The binder, an antibody Fv, covers a patch of a head decoration protein from Gammaproteobacteria where several strands, their neighbouring loops and part of a helix come together. Every structure here is a prediction, and every verdict on binding is inferred from those structures without any measurement.

Target sequence: MPVLEEGKNLNDVLLYEGPNAISRSNIALNETELGTVVNSAGNKVKVDGTETPAGIVVGKDMVVDYHCIVSKKNLVWPATMSQQNIDTTLSKLSTMGIKAR

Starting binder: VH: EVQLQESGPSLVKPSQTLSLTCSVTGDVSSVRILSWIRKFPGNKLEYMGYIHKNGNTYYHPSLKSRISITRDTSKNQYYLQLNSVTTEDTATYYCARYRPEYWGQGTSVTVSS VL: DIVLTQSPATLSVTPGDSVSLSCRASQSVFFFFHWYQQKSHESPRLLIKYEDFLDSGIPSRFSGSGSGTDFTLSINSVETEDFGMYFCQQVFTPLTTFGGGTKLEIK

Structure prediction before any mutation:
Amino acid sequence: MPVLEEGKNLNDVLLYEGPNAISRSNIALNETELGTVVNSAGNKVKVDGTETPAGIVVGKDMVVDYHCIVSKKNLVWPATMSQQNIDTTLSKLSTMGIKAR
Amino acid sequence: EVQLQESGPSLVKPSQTLSLTCSVTGDVSSVRILSWIRKFPGNKLEYMGYIHKNGNTYYHPSLKSRISITRDTSKNQYYLQLNSVTTEDTATYYCARYRPEYWGQGTSVTVSS
Amino acid sequence: DIVLTQSPATLSVTPGDSVSLSCRASQSVFFFFHWYQQKSHESPRLLIKYEDFLDSGIPSRFSGSGSGTDFTLSINSVETEDFGMYFCQQVFTPLTTFGGGTKLEIK
Repeated sequence: MPVLEEGKNLNDVLLYEGPNAISRSNIALNETELGTVVNSAGNKVKVDGTETPAGIVVGKDMVVDYHCIVSKKNLVWPATMSQQNIDTTLSKLSTMGIKAR
Repeated sequence: EVQLQESGPSLVKPSQTLSLTCSVTGDVSSVRILSWIRKFPGNKLEYMGYIHKNGNTYYHPSLKSRISITRDTSKNQYYLQLNSVTTEDTATYYCARYRPEYWGQGTSVTVSS
Repeated sequence: DIVLTQSPATLSVTPGDSVSLSCRASQSVFFFFHWYQQKSHESPRLLIKYEDFLDSGIPSRFSGSGSGTDFTLSINSVETEDFGMYFCQQVFTPLTTFGGGTKLEIK
């Protein structure tokens, strides 16, 4: 029963990336779900909105951290994170050249 | 904070090779991609190309046959080489941390016999 | 190549005026768009990054807006230090390109 094919895939999260892999970086990740917004330790960002994210998970030990457009609705946040703190973090992503739509 | 400084000859003869160096000091690890950009007389800016920290390069198609961008990571230096120059290559040359954050001071190069 | 067309080429104003500079891209560049100021004998100075984000240290009288193809730099109440050249840049493609510039000069 191949229900795994109904899950989120990369093109649901990553809508545009720069050529020559300029948008991607390898970092050690504790998170595996595509679209997870992570800190430099490879964990979900803190719920208080104080961290500058290191990137968004797009594969094993791989994030986008630069020059891309991502799906806002398919990003993964800590479960208790307020919408205000999500919006603050989205603004930080925009200054990194990561636009969420 | 990062500092970028261009250096090299101010005068080059036609048909010769222009060689410039960009020296990076300060927060050298912040340079993910290094670009070369030139400004012609008359204020036209032209993006020449880049080198990524992973070694990949990109060159302006009109320059591709005669441009080379390289680096020496042990010296934190980046190099521009432009072969077979003509008077049309007279410009101020800048190195810059890619898109779009910080430009060096620029170095003026005249191509003249 | 993505062509950026800036208008006007020259804009003559009196300090205190509010002005808008236009840059039009030949195809959509989304928000991958920057504005620079360049004064005589200086390097370009980043003003606005990614369409509408004011760079650190830039006065709040500067602002940017855009629609993917049509971009505007606004200066509310021009000051004497604002005179000089203004360039737009698209950073969507690897071949990043610049507009031809707008000269802001004192009337």

HC and LC mark the binder's heavy and light chains, each numbered sequentially, and residues with neither mark belong to the target. Each mutant is made from the parent sequence, meaning the best design up to that point, and is compared with it.

## Mutant 1

Does changing HC Pro100 to Leu and LC Phe92 to Arg reduce the binder's affinity for the target? Yes, predicted affinity decreases.

LC Phe92, in CDR-L3, lies against Tyr16 and hydrogen-bonds to it through the backbone. Arg keeps the bond but loses the ring contact, while HC Arg99 gains contact with Tyr66. Neither residue at HC 100 touches the target consistently. The lost aromatic packing is a plausible cause, though removing a proline could also alter CDR-H3.

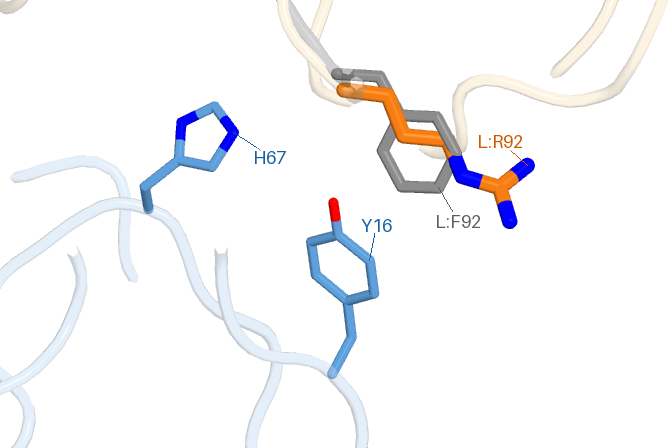
LC Phe92 to Arg near Tyr16 and His67, with the old side chain gray, the new one orange and target residues blue. Throughout, dashed lines are the polar contacts of just the one model drawn; a bond that most other predictions lack is treated as absent in the text.

## Mutant 2

Is it correct to say that the mutant with HC Arg32 to Leu and LC Phe32 to His outperforms the parent sequence? No, it is predicted to bind far less well.

HC Arg32, in CDR-H1, forms a salt bridge with Asp65, hydrogen-bonds to Ser25 and rests against Tyr66. LC Phe32, in CDR-L1, sits among Tyr16, His67, Cys68 and Ile69. Leu cannot pair with an acid, and His is more polar than Phe. The mutant cannot be placed reliably on the target, and either replacement may be responsible.

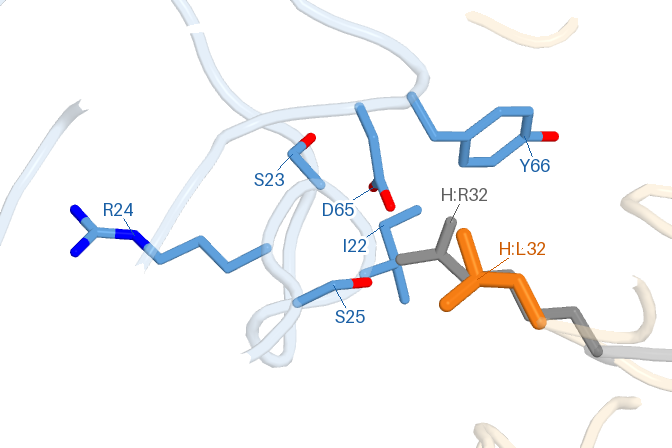
HC Arg32 to Leu, shown with Ile22, Ser25, Asp65 and Tyr66.

## Mutant 3

Compared with the parent sequence, does HC Arg99 to Ile improve binding? No, predicted binding is on a par.

This CDR-H3 arginine hydrogen-bonds to His67, whereas Ile only grazes Tyr66 and His67. The bond appears to be worth little, perhaps because burying a charged group offsets its benefit.

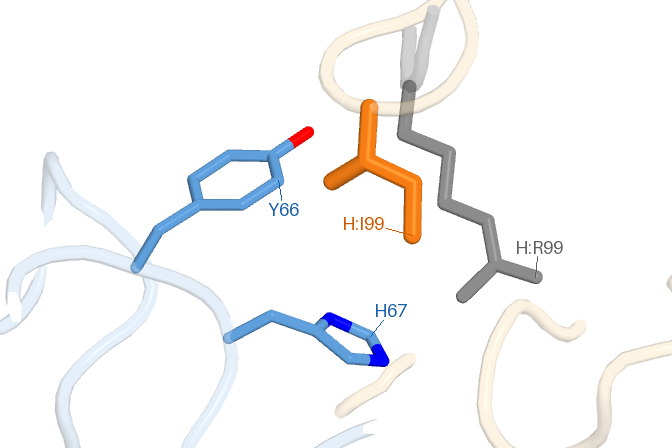
HC Arg99 to Ile beside Tyr66 and His67.

## Mutant 4

How do HC His52 to Phe and HC Arg99 to Phe rate as a joint modification? Beneficial, according to the prediction.

In CDR-H2, HC His52 touches only Ile22, while Phe also reaches Pro19 and Asn20. HC Phe99 trades the arginine's bond to His67 for packing against Ile22, Tyr66 and His67 and a backbone hydrogen bond with Tyr66. Asn20 switches its hydrogen bond from HC Tyr50 to HC Asn56. Broader nonpolar coverage probably helps, though the credit cannot be divided. Both replacements enter the parent sequence.

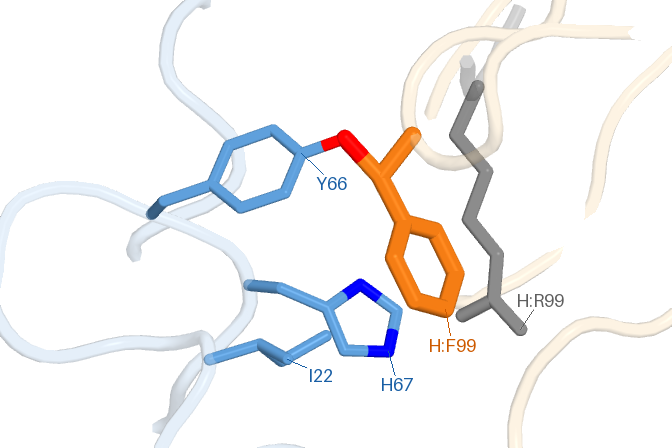
HC Arg99 to Phe among Ile22, Tyr66 and His67.

## Mutant 5

Is binding preserved, improved or reduced following LC Phe31 to Trp? It is predicted to be preserved.

LC Phe31, in CDR-L1, lies over Gly97 and Lys99. The larger ring keeps Lys99, leaves Gly97 and reaches Ile69 and Arg101. This looks like an even exchange of contacts, and Phe stays.

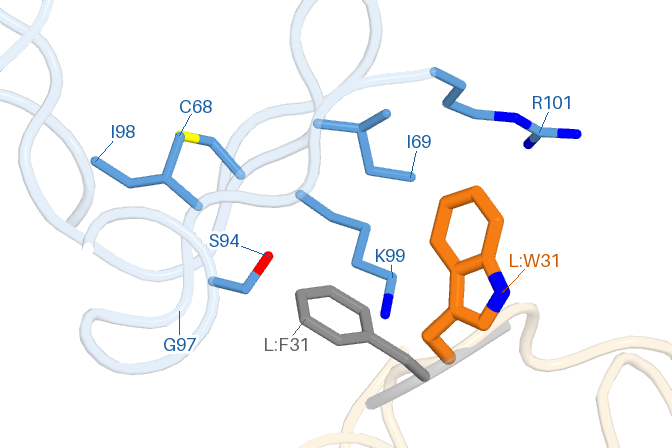
LC Phe31 to Trp, shown with Ile69, Gly97, Lys99 and Arg101.

## Mutant 6

How does LC Phe31 to Arg stack up against the parent sequence? Far behind it in predicted binding.

Arg still touches Lys99, but it loses Gly97 and brings a positive charge close to the lysine's own. A neutral ring can lie along a lysine side chain without that penalty, so repulsion probably explains much of the drop.

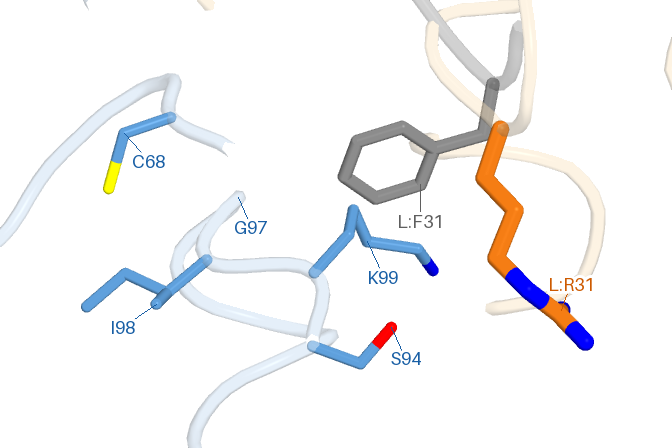
LC Phe31 to Arg near Gly97 and Lys99.

## Mutant 7

Does changing HC Phe52 to Leu and LC Tyr50 to Arg reduce affinity? Yes, predicted affinity falls steeply.

In the parent sequence, HC Phe52 covers Pro19, Asn20 and Ile22, while LC Tyr50, in CDR-L2, hydrogen-bonds to His67 and lies against Gly97. The mutant has no dependable binding position, so its contacts cannot be read. Two rings go at once, and neither loss can be singled out.

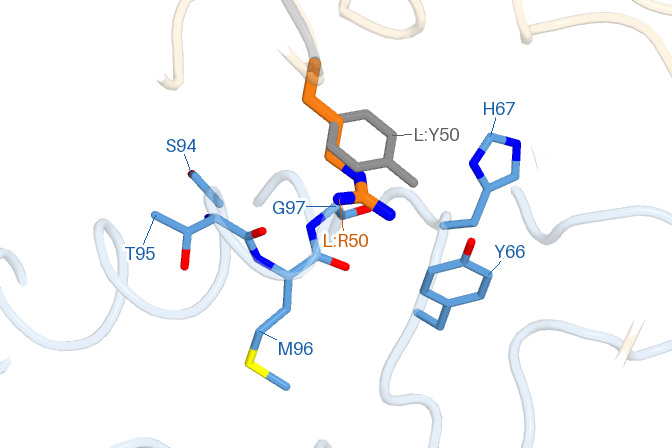
LC Tyr50 to Arg, laid onto the earlier design's pose, near His67, Thr95 and Gly97.

## Mutant 8

Does LC Tyr50 to His outperform the parent sequence? No, it underperforms in the prediction.

His keeps the contact with Gly97 but loses the hydrogen bond to His67. Its shorter side chain probably cannot match the reach or surface of tyrosine, so a ring alone seems insufficient here.

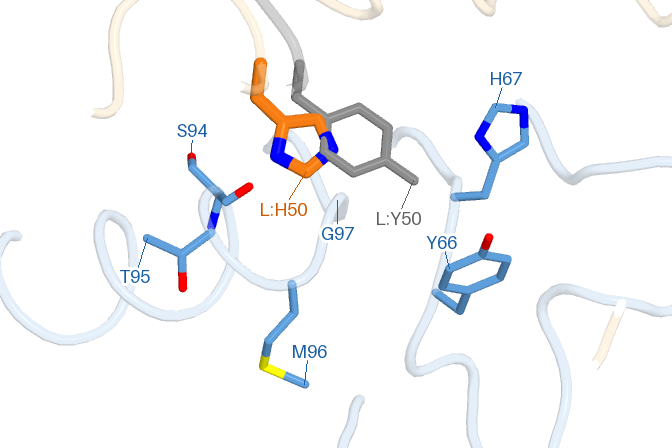
LC Tyr50 to His, shown with His67 and Gly97.

## Mutant 9

Does the version with HC Asn56 to Arg and LC Tyr50 to Asp have improved binding? No, predicted binding declines sharply.

The replacements remove the CDR-H2 amide that hydrogen-bonds to Asn20 and the tyrosine that engages His67 and Gly97. Both put charges where neutral groups fit, and the modelled complex becomes too uncertain to show which matters more.

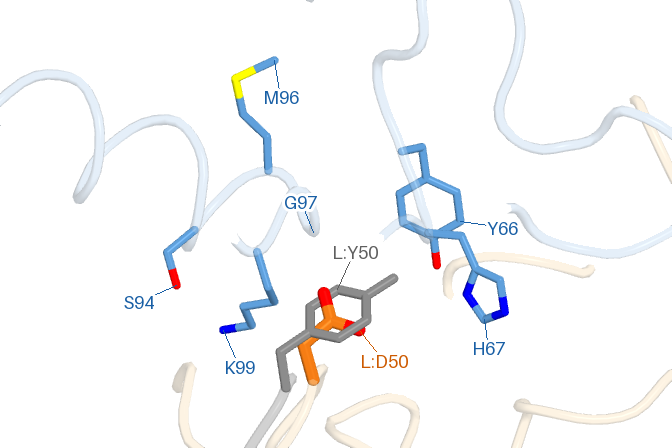
LC Tyr50 to Asp near His67, Gly97 and Lys99.

## Mutant 10

How does LC Phe53 to Leu rate as a modification? Most likely neutral, by the prediction.

LC Phe53, in CDR-L2, rests on the helix residues Ser94 and Thr95, which Leu only brushes. Close packing at this spot seems to contribute little, and the parent sequence is unchanged.

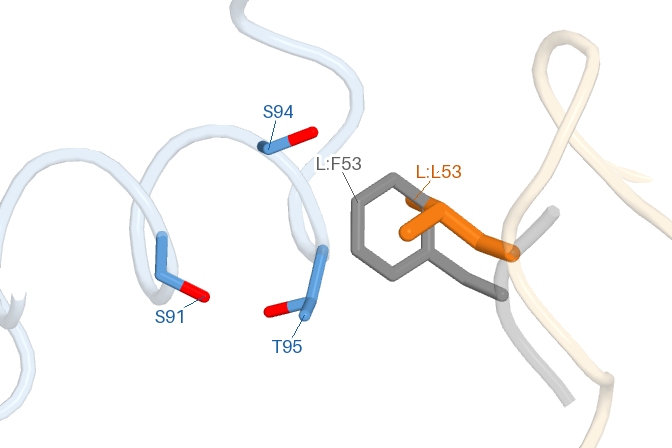
LC Phe53 to Leu beside Ser91, Ser94 and Thr95.

## Mutant 11

Is binding preserved, improved or reduced following HC Asn56 to Asp? Modelled binding is preserved.

Asp is nearly the same shape as Asn and keeps the hydrogen bond to Asn20. With that bond intact, the added negative charge seems to make no difference. Asn stays.

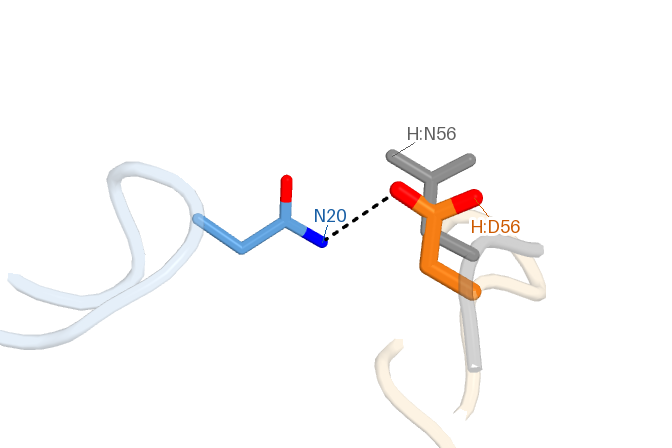
HC Asn56 to Asp next to Asn20.

## Mutant 12

How does the mutant with LC Phe32 to Ser and LC Tyr50 to Arg compare with the parent sequence? Its predicted binding is far behind.

Both original rings contact His67, with LC Phe32 also covering Tyr16, Cys68 and Ile69, and LC Tyr50 covering Gly97. Ser is too small to fill the first space, and Arg puts a flexible, charged chain in the second. No trustworthy arrangement emerges, so these explanations remain inferences about the pair.

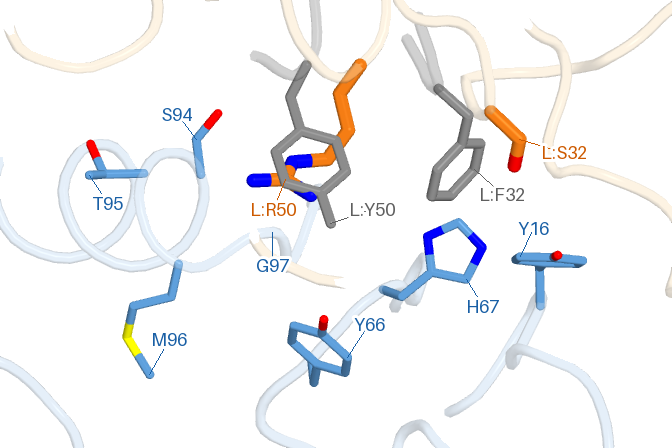
LC Phe32 to Ser and LC Tyr50 to Arg, shown with Tyr16, His67 and Gly97.

## Mutant 13

Does HC Arg32 to Ala reduce affinity? Yes, computed affinity decreases.

Here Arg hydrogen-bonds to Ser25 and the Ile22 backbone, pairs with Asp65 and leans on Tyr66. Ala retains only a contact with Ile22, and new contacts from LC Phe30 to Ile69 and Arg101 do not make up the difference. This single replacement suggests that the arginine's length and charge are valuable.

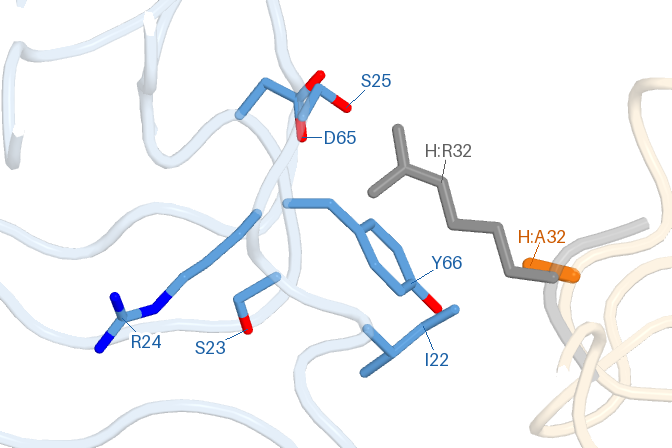
HC Arg32 to Ala among Ile22, Ser25, Asp65 and Tyr66.

## Mutant 14

Is it correct that LC Phe53 to Tyr outperforms the parent sequence? No, predicted performance is on par.

Tyr lies against Ser94 and Thr95 just as Phe does, and its hydroxyl finds no partner. LC Phe31 picks up a contact with Ile98, to no evident benefit. As with Leu, position LC 53 looks tolerant, and Phe stays.

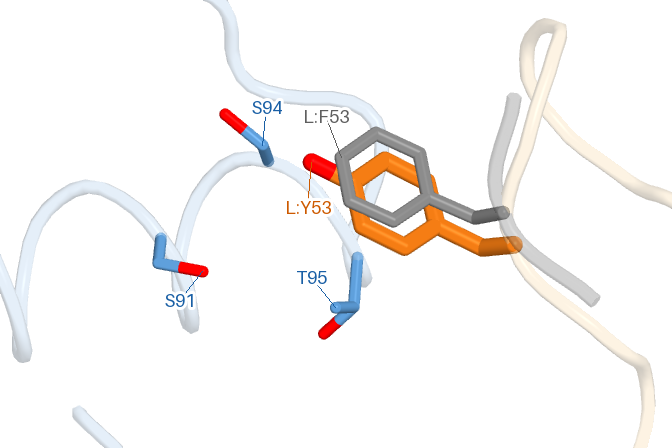
LC Phe53 to Tyr beside Ser91, Ser94 and Thr95.

## Mutant 15

Is binding improved in the version with HC Tyr98 to Asp and LC Val91 to Ser? Yes, predicted binding improves.

HC 98, in CDR-H3, hardly reaches Tyr66 as either residue. In CDR-L3, LC Ser91 keeps valine's backbone hydrogen bond with His67 but gives up its packing. LC Phe30 gains contact with Ile69, and LC Phe31 with Ser94 and Ile98, while HC Arg32 loses its bond to Ser25 and HC Phe99 its packing against Tyr66. The binder may be settling differently, but the contacts do not clearly explain the gain. Both replacements are carried forward.

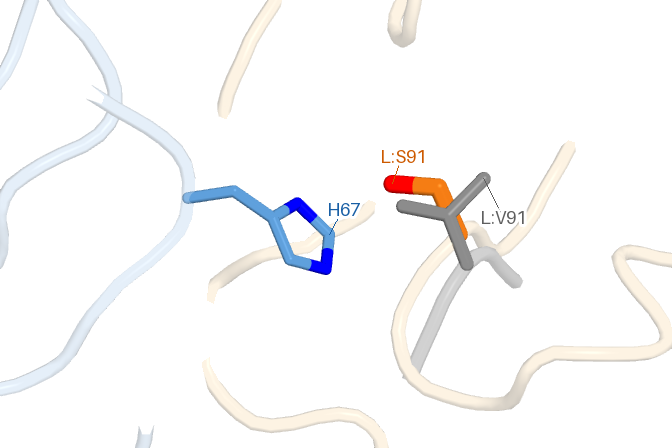
LC Val91 to Ser next to His67.

## Mutant 16

How do HC Arg32 to Val and LC Phe31 to Asn rate together? Very harmful to predicted binding.

Val makes no lasting contact, forfeiting the arginine's links to Ile22, Asp65 and Tyr66. Asn touches only Lys99, whereas Phe also covers Ser94, Gly97 and Ile98. Both losses probably contribute, in line with the earlier single replacements at these positions.

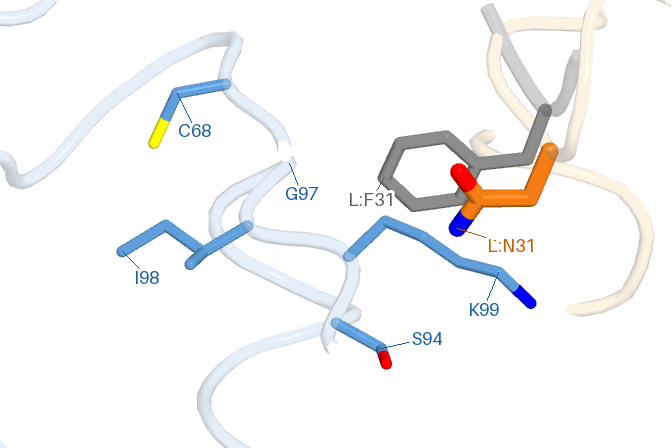
LC Phe31 to Asn, shown with Ser94, Gly97, Ile98 and Lys99.

## Mutant 17

Is binding preserved, improved or reduced following LC Phe30 to Asp? It is predicted to improve.

This CDR-L1 position exchanges a nonpolar contact with Ile69 for a salt bridge with Arg101. The framework residue LC Lys49 also gains a hydrogen bond to the Thr95 backbone. An acid seems to suit this positively charged part of the target better than a ring does, and LC Asp30 joins the parent sequence.

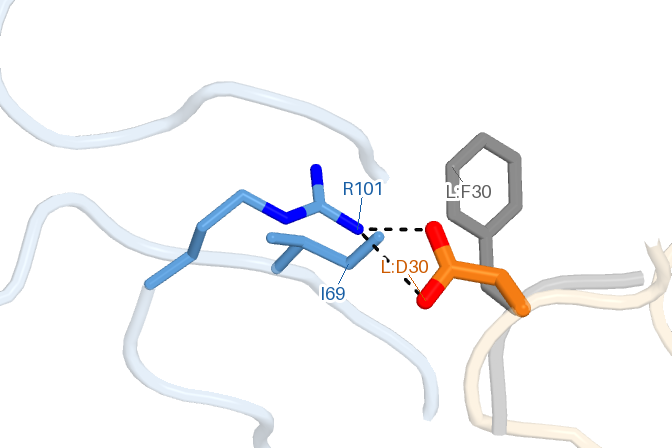
LC Phe30 to Asp near Ile69 and Arg101.

## Mutant 18

How does the mutant with LC Phe32 to Ile and LC Ser91 to Tyr stack up against the parent sequence? Behind it in predicted binding.

Ile keeps Tyr16 and His67 but no longer reaches Cys68 or Ile69. Tyr presses against His67, which Ser only skims in this parent. HC Arg32 regains Ser25 and HC Phe99 gains Ile22 and His67, but LC Lys49 and LC Tyr50 lose hold of Thr95. Poorer filling at LC 32 or extra bulk at LC 91 could account for the decline.

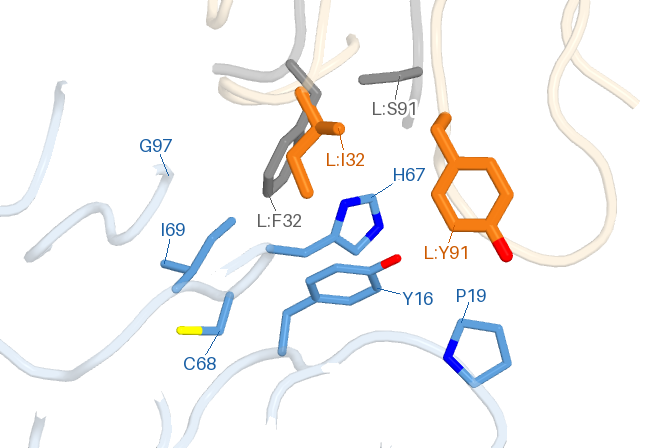
LC Phe32 to Ile and LC Ser91 to Tyr, shown with Tyr16, His67, Cys68 and Ile69.

The best design overall is mutant 17, which has a confidently modelled interface and is predicted to bind far better than the starting binder. It carries HC His52 to Phe, HC Tyr98 to Asp, HC Arg99 to Phe, LC Phe30 to Asp and LC Val91 to Ser.

Final binder: VH: EVQLQESGPSLVKPSQTLSLTCSVTGDVSSVRILSWIRKFPGNKLEYMGYIFKNGNTYYHPSLKSRISITRDTSKNQYYLQLNSVTTEDTATYYCARDFPEYWGQGTSVTVSS VL: DIVLTQSPATLSVTPGDSVSLSCRASQSVDFFFHWYQQKSHESPRLLIKYEDFLDSGIPSRFSGSGSGTDFTLSINSVETEDFGMYFCQQSFTPLTTFGGGTKLEIK

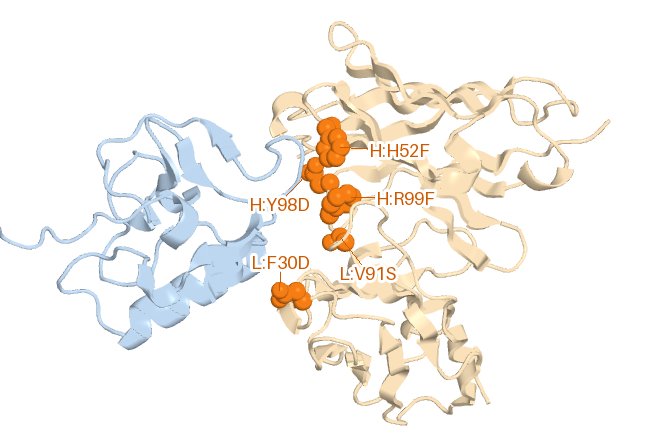
The whole final complex, with the target pale blue, the binder pale orange and the side chains that differ from the start as orange spheres.

The predictions favor aromatic coverage of this target, flanked by complementary charges. Single replacements support Arg at HC 32 opposite Asp65, Asp at LC 30 opposite Arg101, a large neutral ring at LC 31 beside Lys99, and Tyr at LC 50 over Gly97. Evidence from paired replacements also favors Phe at LC 32 across Tyr16 and His67 to Ile69, at LC 92 against Tyr16, at HC 52 over Pro19, Asn20 and Ile22, and at HC 99 near Tyr66. Ser at LC 91 and Asp at HC 98 are favored only as a pair. HC 56 accepts Asn or Asp as a partner for Asn20, and LC 53 accepts Phe, Tyr or Leu. The changes to avoid are placing a positive charge beside Lys99, giving up the salt bridge to Asp65, and shrinking or charging the LC 32 and LC 50 rings near His67.